User: What surface of the target, a negative transcriptional regulator, does this minibinder cover?

Target: MYTPSHFKQEDLTAIHEMMRHIGLVSLVTTTPHGLVATQAPVLFDADADHGVLRGHIARANSQWKDTPAGTEALAIFTGPNAYISPNWYAAKREHGKVVPTWNYIAIHAYGEIHFSEDRDKLLDIVTRLTEAHESSLEHPWKVGDAPADYIEAMLKAIIAFEVKITRIESSWKLSQNRSEADRAGAMAGLQQRGEEVAKEMERLDAPPSPKEKS

Starting binder: GADPPNSPAARRRRRRRRRLMRRLRRAIRRLHSLKRQLYALGDEDDDVGDDADAKAAIAARTEDLQRQYREVRAAMIRINAALIKIDEQDQ

In silico complex, binder last:
């Protein structure tokens, strides 16, 4: 992924938190029939050097049969994003040297993909995905709340995957190259439209620490 | 439909825009001043060594300046929101 230096994110803590926040990837593999992509929820486990992504796809999805074990996969995390109107910049009113753009967070995780039909692995993945998304709710739903026979039937209909990550590339384009006045204008426009990416821009505009270098 | 350039509504919008632009410029200057003061406190913190009372005073001043910084930033956002709205009324 081409990433200008202003927008390159290298803080692994921030990247990993964002991966968990996004939670859903486009899982891309090369097959003899060309590129295939599947939308899949993932767990991110930080236990390895770069971590492991775990999830599942439908058994009927031929991607797992068409993708050799150990093939390099790309997991695309598409984060908060929005169009930025030049009308929101202070610079437009001052000199007009402004153009439209998009702000966005993108994470590309590359690694070796392995598929499995193992029931215990699948149950672990489904249970942990459920816990990750239900734990913040007042009355969390649990896998055990469903009939056991129904859960067994579901597990037979899915295939597990693991991506052992070898590298992560991340681009956080959040107007870092613009003046404070222009960022405040973009923030005003984004907040008026209710865009989630404004929250990430706000974190960048936190007051400086006395020992911090910008 | 934009208003005619010399209508009472258009004149009120131009006056308000000028006031908002002046306020925005003052807020920008204040923000830069707060940044300089925060960096200066970093130098003071390095200079006072192990003096616990001096360290505590610097920490309290840092928190106060950071609070003021957040307030000025919030004001800049509100001023820009008002300017965007005025610009939309002129289109």
């Amino acid at each position: 992924m081409y990433t200008p230096s202003h927008f390159k994110q290298e803080d692994l803590t921030a990247i990993h938190e964002m991966m968990r926040h996004i939670g859903l990837v486009s899982l891309v593999t090369t097959t003899p029939h060309g590129l295939v992509a599947t939308q899949a929820p993932v767990l991110f486990d930080a236990d390895a050097d770069h971590g492991v992504l775990r999830g599942h796809i439908a058994r009927a999805n031929s991607q797992w049969k068409d993708t050799p074990a150990g093939t390099e996969a790309l997991a695309i995390f598409t984060g908060p994003n929005a169009y930025i109107s030049p009308n929101w910049y202070a610079a437009k009113r001052e000199h007009g040297k402004v153009v439209p753009t998009w702000n966005y967070i993108a994470i590309h995780a590359y690694g070796e993909i392995h598929f499995s039909e193992d029931r215990d692995k699948l149950l672990d993945i489904v249970t942990r995905l459920t816990e990750a998304h239900e734990s913040s709710l007042e009355h969390p739903w649990k896998v055990g709340d469903a009939p056991a026979d129904y859960i067994e039937a579901m597990l037979k209909a899915i295939i597990a995957f693991e991506v052992k990550i070898t590298r992560i590339e991340s681009s956080w384009k959040l107007s870092q190259n613009r003046s404070e006045a222009d960022r405040a204008g973009a923030m005003a426009g984004l907040q008026q439209r209710g865009e989630e990416v404004a929250k990430e821009m706000e974190r960048l505009d936190a007051p400086p620490s006395p020992k911090e270098k910008s | 439909g934009a208003d005619p350039p010399n209508s009472p509504a258009a004149r009120r919008r131009r006056r308000r825009r000028r006031r908002l632009m002046r306020r925005l410029r003052r807020a920008i200057r204040r923000l830069h001043s707060l940044k300089r003061q925060l960096y200066a406190l970093g130098d003071e913190d390095d200079d006072v060594g192990d003096d616990a009372d001096a360290k505590a005073a610097i920490a309290a001043r840092t928190e106060d300046l950071q609070r003021q910084y957040r307030e000025v930033r919030a004001a800049m956002i509100r001023i820009n929101a008002a300017l965007i709205k005025i610009d939309e009324q002129d289109q």

Expert: Its two helices cover the target's helical face from E180 to A188, a patch around W88 and R93, and a proline-rich tail following D205. All structures and outcomes here are model predictions rather than experimental results.

User: In the first round, does L38Y/N80H/D87Y tend to improve or spoil binding?

Expert: It is predicted to spoil it badly. Binder Y38 and H80 gain hydrogen bonds to the target backbone, but target R93 loses its hydrogen bond from binder N80 and its salt bridge with binder D87. Those losses may outweigh the gains.

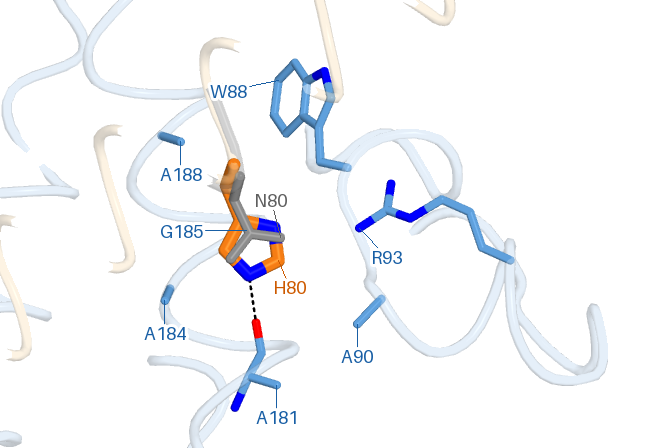
N80H near target R93, A181 and A184, with the old side chain gray, the new one orange and target residues blue. These views use one predicted model apiece and draw its polar contacts as dashes; the text follows the consensus of the predictions, so the two can differ.

User: Does D45Q/Y69M/A81F make the binder stickier?

Expert: No, it is modelled as far less sticky. Binder F81 reaches target Q192, but Q45 gives up the salt bridge to target K211, and M69 touches target P207 without the tyrosine's reach to P208.

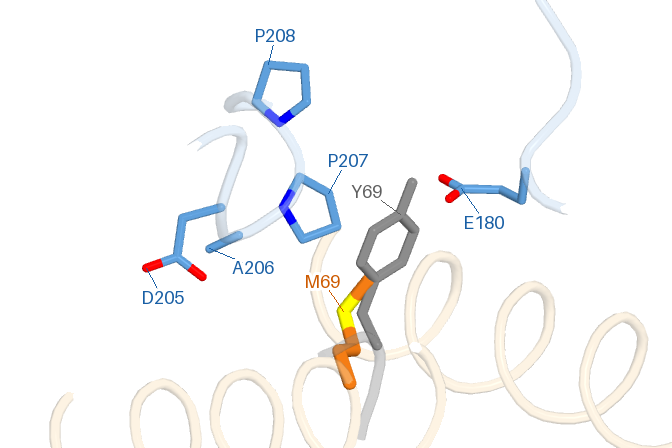
Y69M beside target P207 and P208.

User: What is the net effect of M76Q/I77T/N80Q?

Expert: A large predicted loss, with no reliable placement of the binder. Its M76 and I77 normally cover target A184, M187 and A188, so polar replacements plausibly suit this greasy surface poorly.

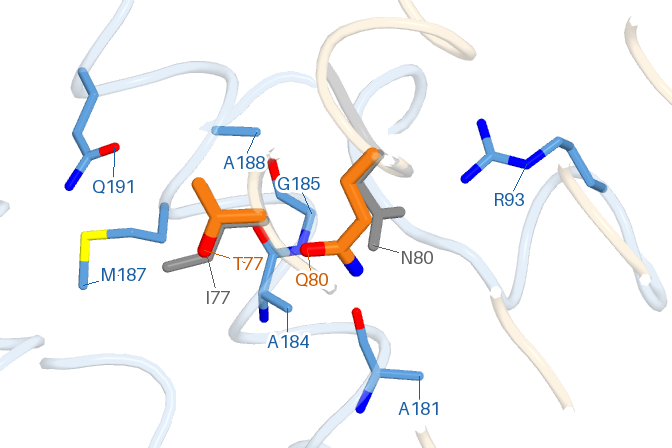
N80Q/I77T laid onto the earlier pose, near target A184, M187 and A188.

User: Would L24R/Q66W/N80A be a step backward?

Expert: No, the prediction is more like standing still. Binder R24 gains a salt bridge to target E94, while W66 and A80 keep nonpolar contact but forfeit hydrogen bonds to target P208 and R93, respectively. These changes may cancel, and the start remains the running best.

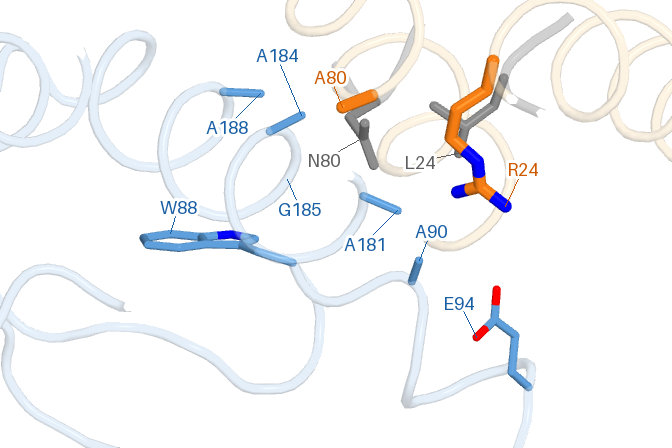
N80A/L24R near target E94, A181 and A184.

User: Could you tell me whether L31T/T62L/Q66I improves or spoils binding?

Expert: It is expected to spoil it severely, and no trustworthy pose emerges. The original residues rest against target E180, P210 and P207, respectively. Isoleucine cannot reproduce glutamine's hydrogen bond to the target's P208 backbone, but the cause stays uncertain.

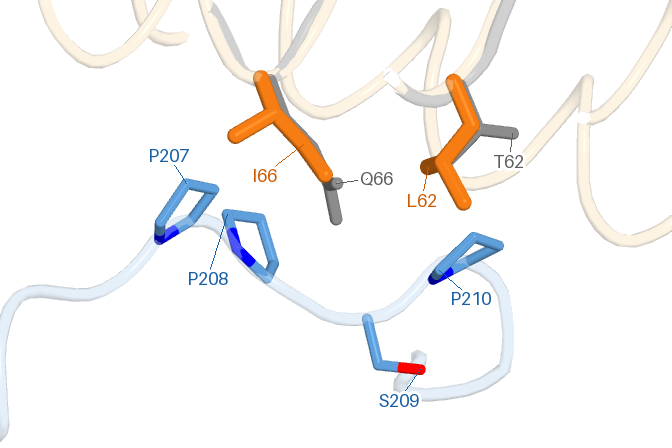
Q66I/T62L along target P207 to P210.

User: Is the binder stickier with K35A/Y69F/D87I?

Expert: No, much less sticky by prediction. Binder F69 still lies against target P207 and P208, but A35 and I87 remove salt bridges to target E180 and R93. Lost charge pairing is a possible explanation.

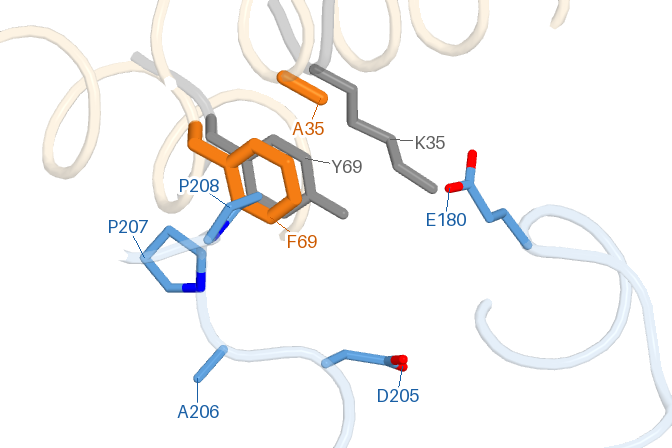
Y69F/K35A near target E180, P207 and P208.

User: What is the net effect on binding of I28Y/D46Y/I84L?

Expert: A large computed loss. Binder Y28 only grazes target E180, whereas isoleucine sits against target A181. Binder position 46 makes no lasting contact either way, and L84 keeps target W88 while adding A188. Tyrosine may be too bulky at binder position 28.

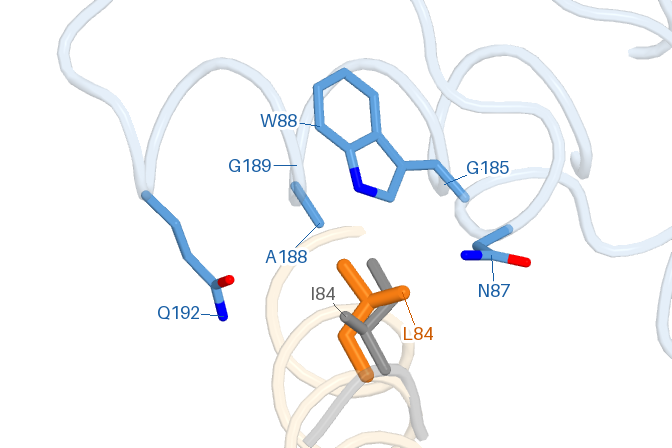
I84L beside target W88 and A188.

User: Would R17M/Y69W/R73K set the binder back?

Expert: No, it is a predicted step forward and becomes the running best. Binder M17 settles against target R93, where arginine has no stable contact and would face a like charge. Binder W69 still covers target P207 and P208, and its indole adds a hydrogen bond to the target's D205 backbone. Binder K73 preserves the salt bridge to that aspartate, although K35 loses its own to target E180. No substitution can be credited alone.

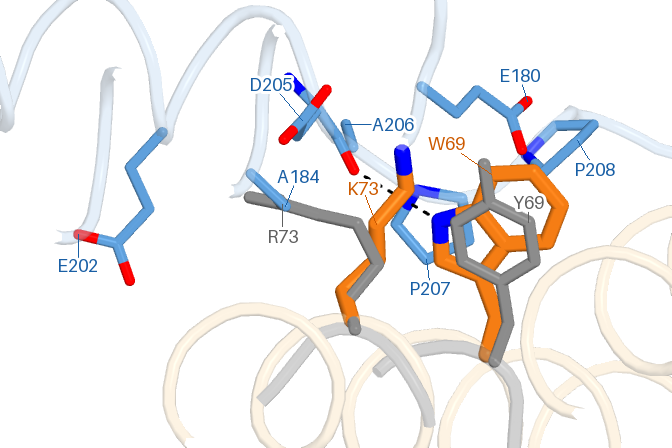
Y69W/R73K near target D205, P207 and P208.

User: On this running best, does L31D/G42L/L83F help or hurt binding?

Expert: It hurts predicted binding greatly. Binder L42 gains contact along target P208 to P210, and F83 stays against target R93. However, D31 puts a negative charge where leucine lies beside target E180, so repulsion may contribute.

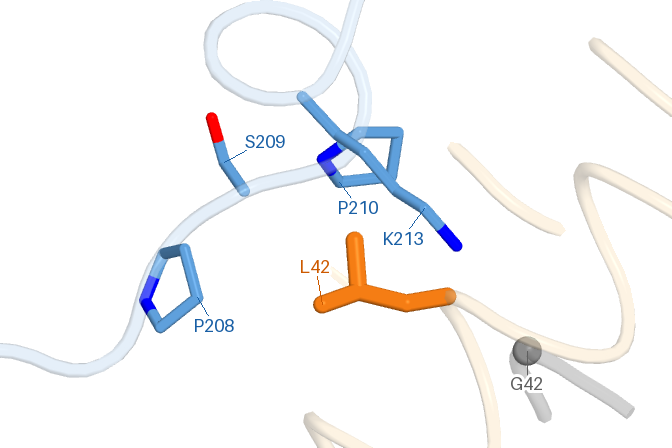
G42L beside target P208, S209 and P210.

User: Does Y39R/D43N/D87K make it stickier?

Expert: No, it is computed to be far less sticky. In the running best, binder Y39 hydrogen-bonds to the backbone of target E212 and S214, a stretch that arginine merely brushes. Binder K87 reverses the charge that pairs with target R93, while position 43 stays unengaged.

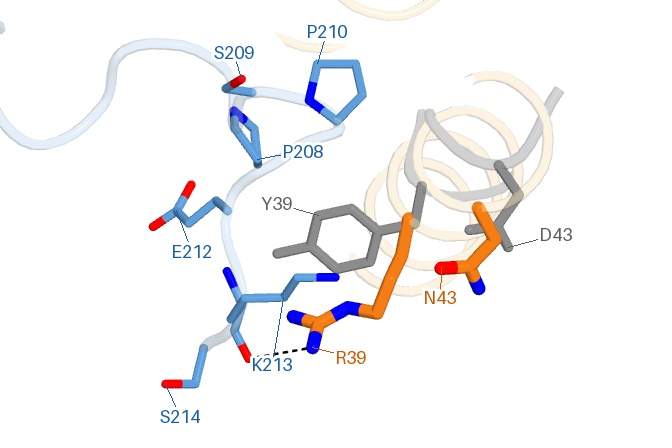
Y39R/D43N near target E212, K213 and S214.

User: What is the net effect of altering the running best with L24F/R70K/I84L?

Expert: A net loss in predicted binding. All three positions keep their partners, with binder F24 adding target A90 and L84 adding target A188. Elsewhere, binder W69 loses its hydrogen bond to target D205, but the contacts offer no clear explanation.

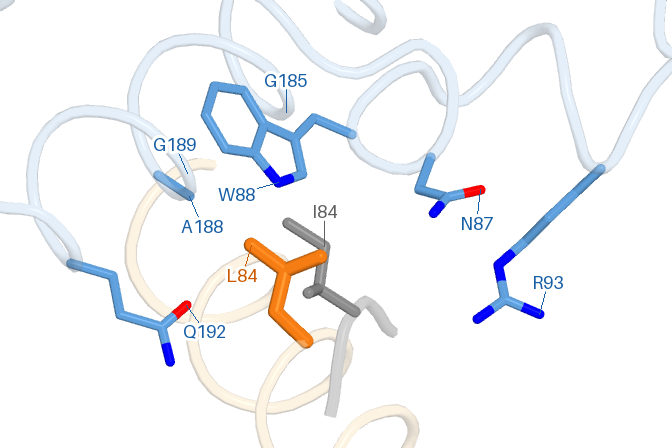
I84L near target W88, A188 and Q192.

User: Would L24F/L31H/E88S be a step backward?

Expert: Yes, modelled binding worsens sharply. Binder F24 only skims target A181 and H31 leaves target E180, suggesting that the leucines fit this helix better. Binder position 88 has no lasting contact before or after.

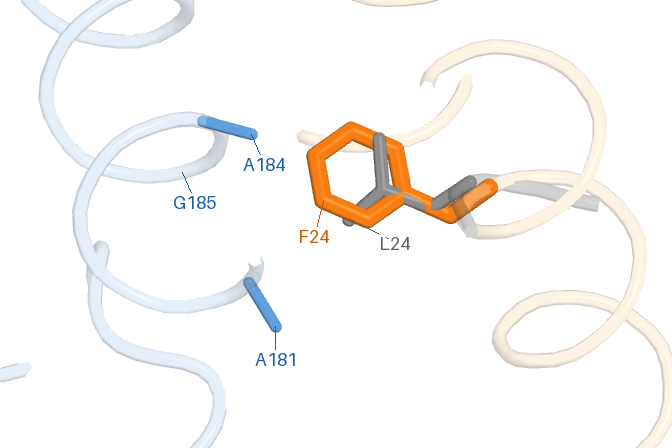
L24F near target A181, with the old binder laid onto the new pose.

User: Does L38F/K73S/E88N tend to improve or spoil binding?

Expert: It is predicted to spoil it heavily. Binder F38 keeps leucine's contact with target P208, and binder position 88 remains idle. The clearest change is that short, neutral S73 cannot maintain the salt bridge to target D205.

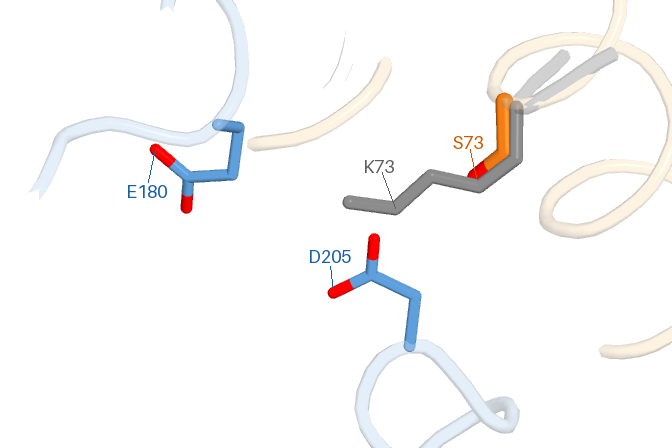
K73S near target E180 and D205.

User: Is the M17D/L31N/W69I variant stickier?

Expert: No, far less sticky in the prediction. Binder D17 gains a salt bridge to target R93 and N31 a hydrogen bond to target E180, each replacing nonpolar contact. Binder I69 keeps target P207 but loses P208 and the D205 hydrogen bond. The new polar links apparently cannot compensate.

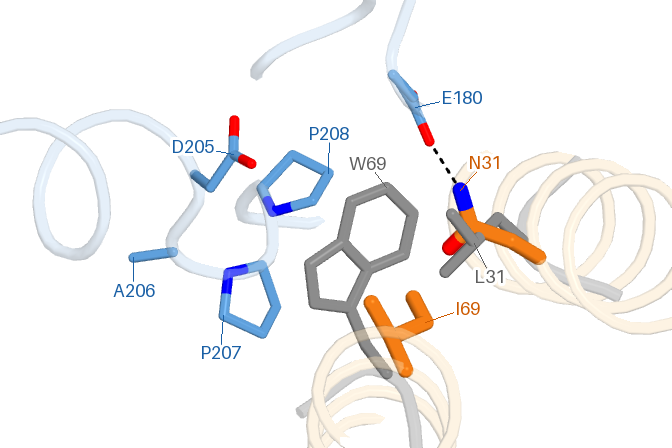
W69I/L31N near target E180, D205, P207 and P208.

User: What does M21S/Y39W/L83R do on balance?

Expert: No net effect is predicted, so the running best stays. Binder W39 retains tyrosine's contact with target K213 and its hydrogen bond to the target's E212 backbone. Binder S21 lets go of target E94 and R83 hardly reaches target R93, seemingly at little overall cost.

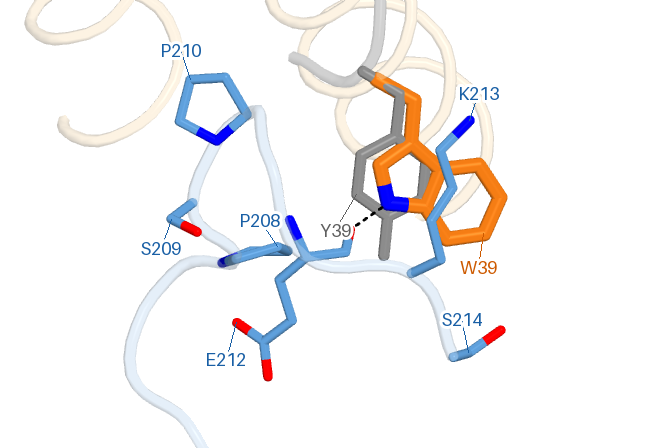
Y39W beside target E212 and K213.

User: Would Q66K/N80S/L83Q be a step backward?

Expert: No, this round is a computed step forward and is carried on as the running best. Binder Q83 keeps leucine's contact with target R93 and adds a hydrogen bond, as suits an amide beside arginine. The smaller S80 still touches target A184, though no longer G185. Binder K66 stays on target P207 but drops the hydrogen bond to P208. The new bond may help, but its effect is not isolated.

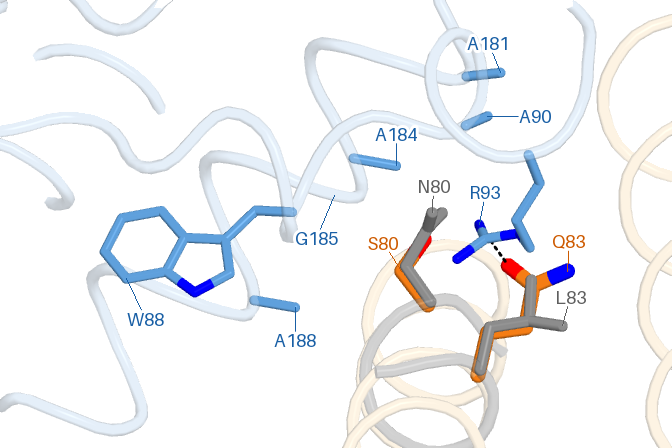
N80S/L83Q near target R93 and A184.

User: Does G42Q/K66A/I77F make the binder stickier?

Expert: No, it is expected to be much less sticky. Binder A66 keeps target P207, and F77 adds target Q191. Binder Q42 trades glycine's backbone hydrogen bond to target K211 for bonds to S209 and P210, while binder Y39 loses target P210 and E212. A side chain at position 42 may disturb the tail's fit.

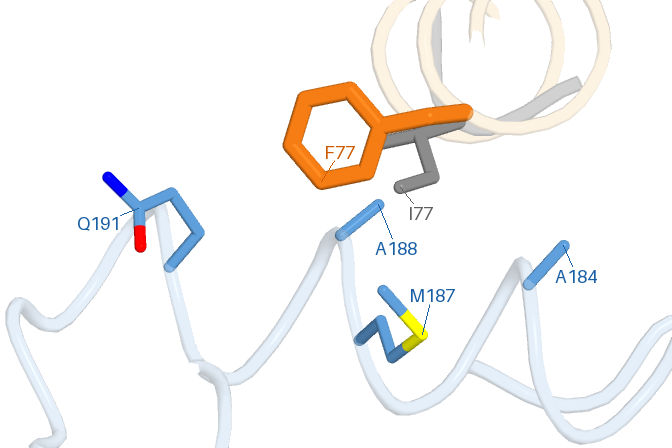
I77F near target M187, A188 and Q191.

User: Which design is best overall, and what does this target want?

Expert: The best carries R17M/Q66K/Y69W/R73K/N80S/L83Q. Its interface is confidently modelled, and it is predicted to bind far better than the start.

Final binder: GADPPNSPAARRRRRRMRRLMRRLRRAIRRLHSLKRQLYALGDEDDDVGDDADAKAAIAARTEDLKRQWREVKAAMIRISAAQIKIDEQDQ

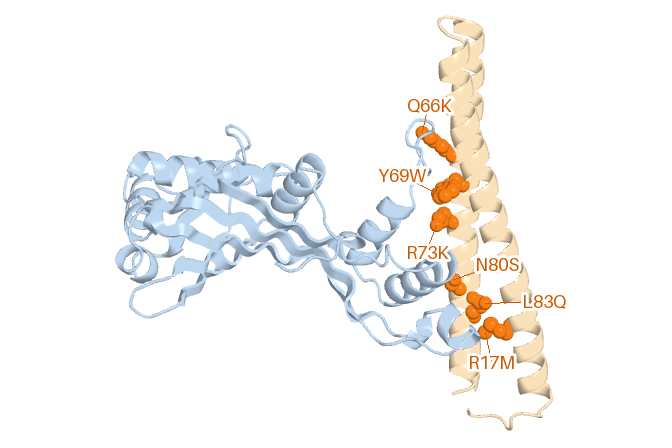
The final complex, with the target pale blue, the binder pale orange and side chains that differ from the start as orange spheres.

Because substitutions come in groups, preferences at single positions are inferences. Along the target's tail, the predictions favor binder W69 over the prolines, an aromatic at 39, glycine at 42, a positive residue at 73 for target D205, and an acid at 45 for target K211.

Against the target's helical face, they favor nonpolar binder L24, I28, M76 and I77, with a small side chain at 80. Binder I84 covers target W88, while binder M17, Q83 and D87 offer target R93 nonpolar contact, a hydrogen bond and an opposite charge.

The predictions argue against polar replacements for binder L31, losing the acid at 87, removing the ring at 69 or the charge at 73, and adding bulk at 42 or 80 merely to gain contacts.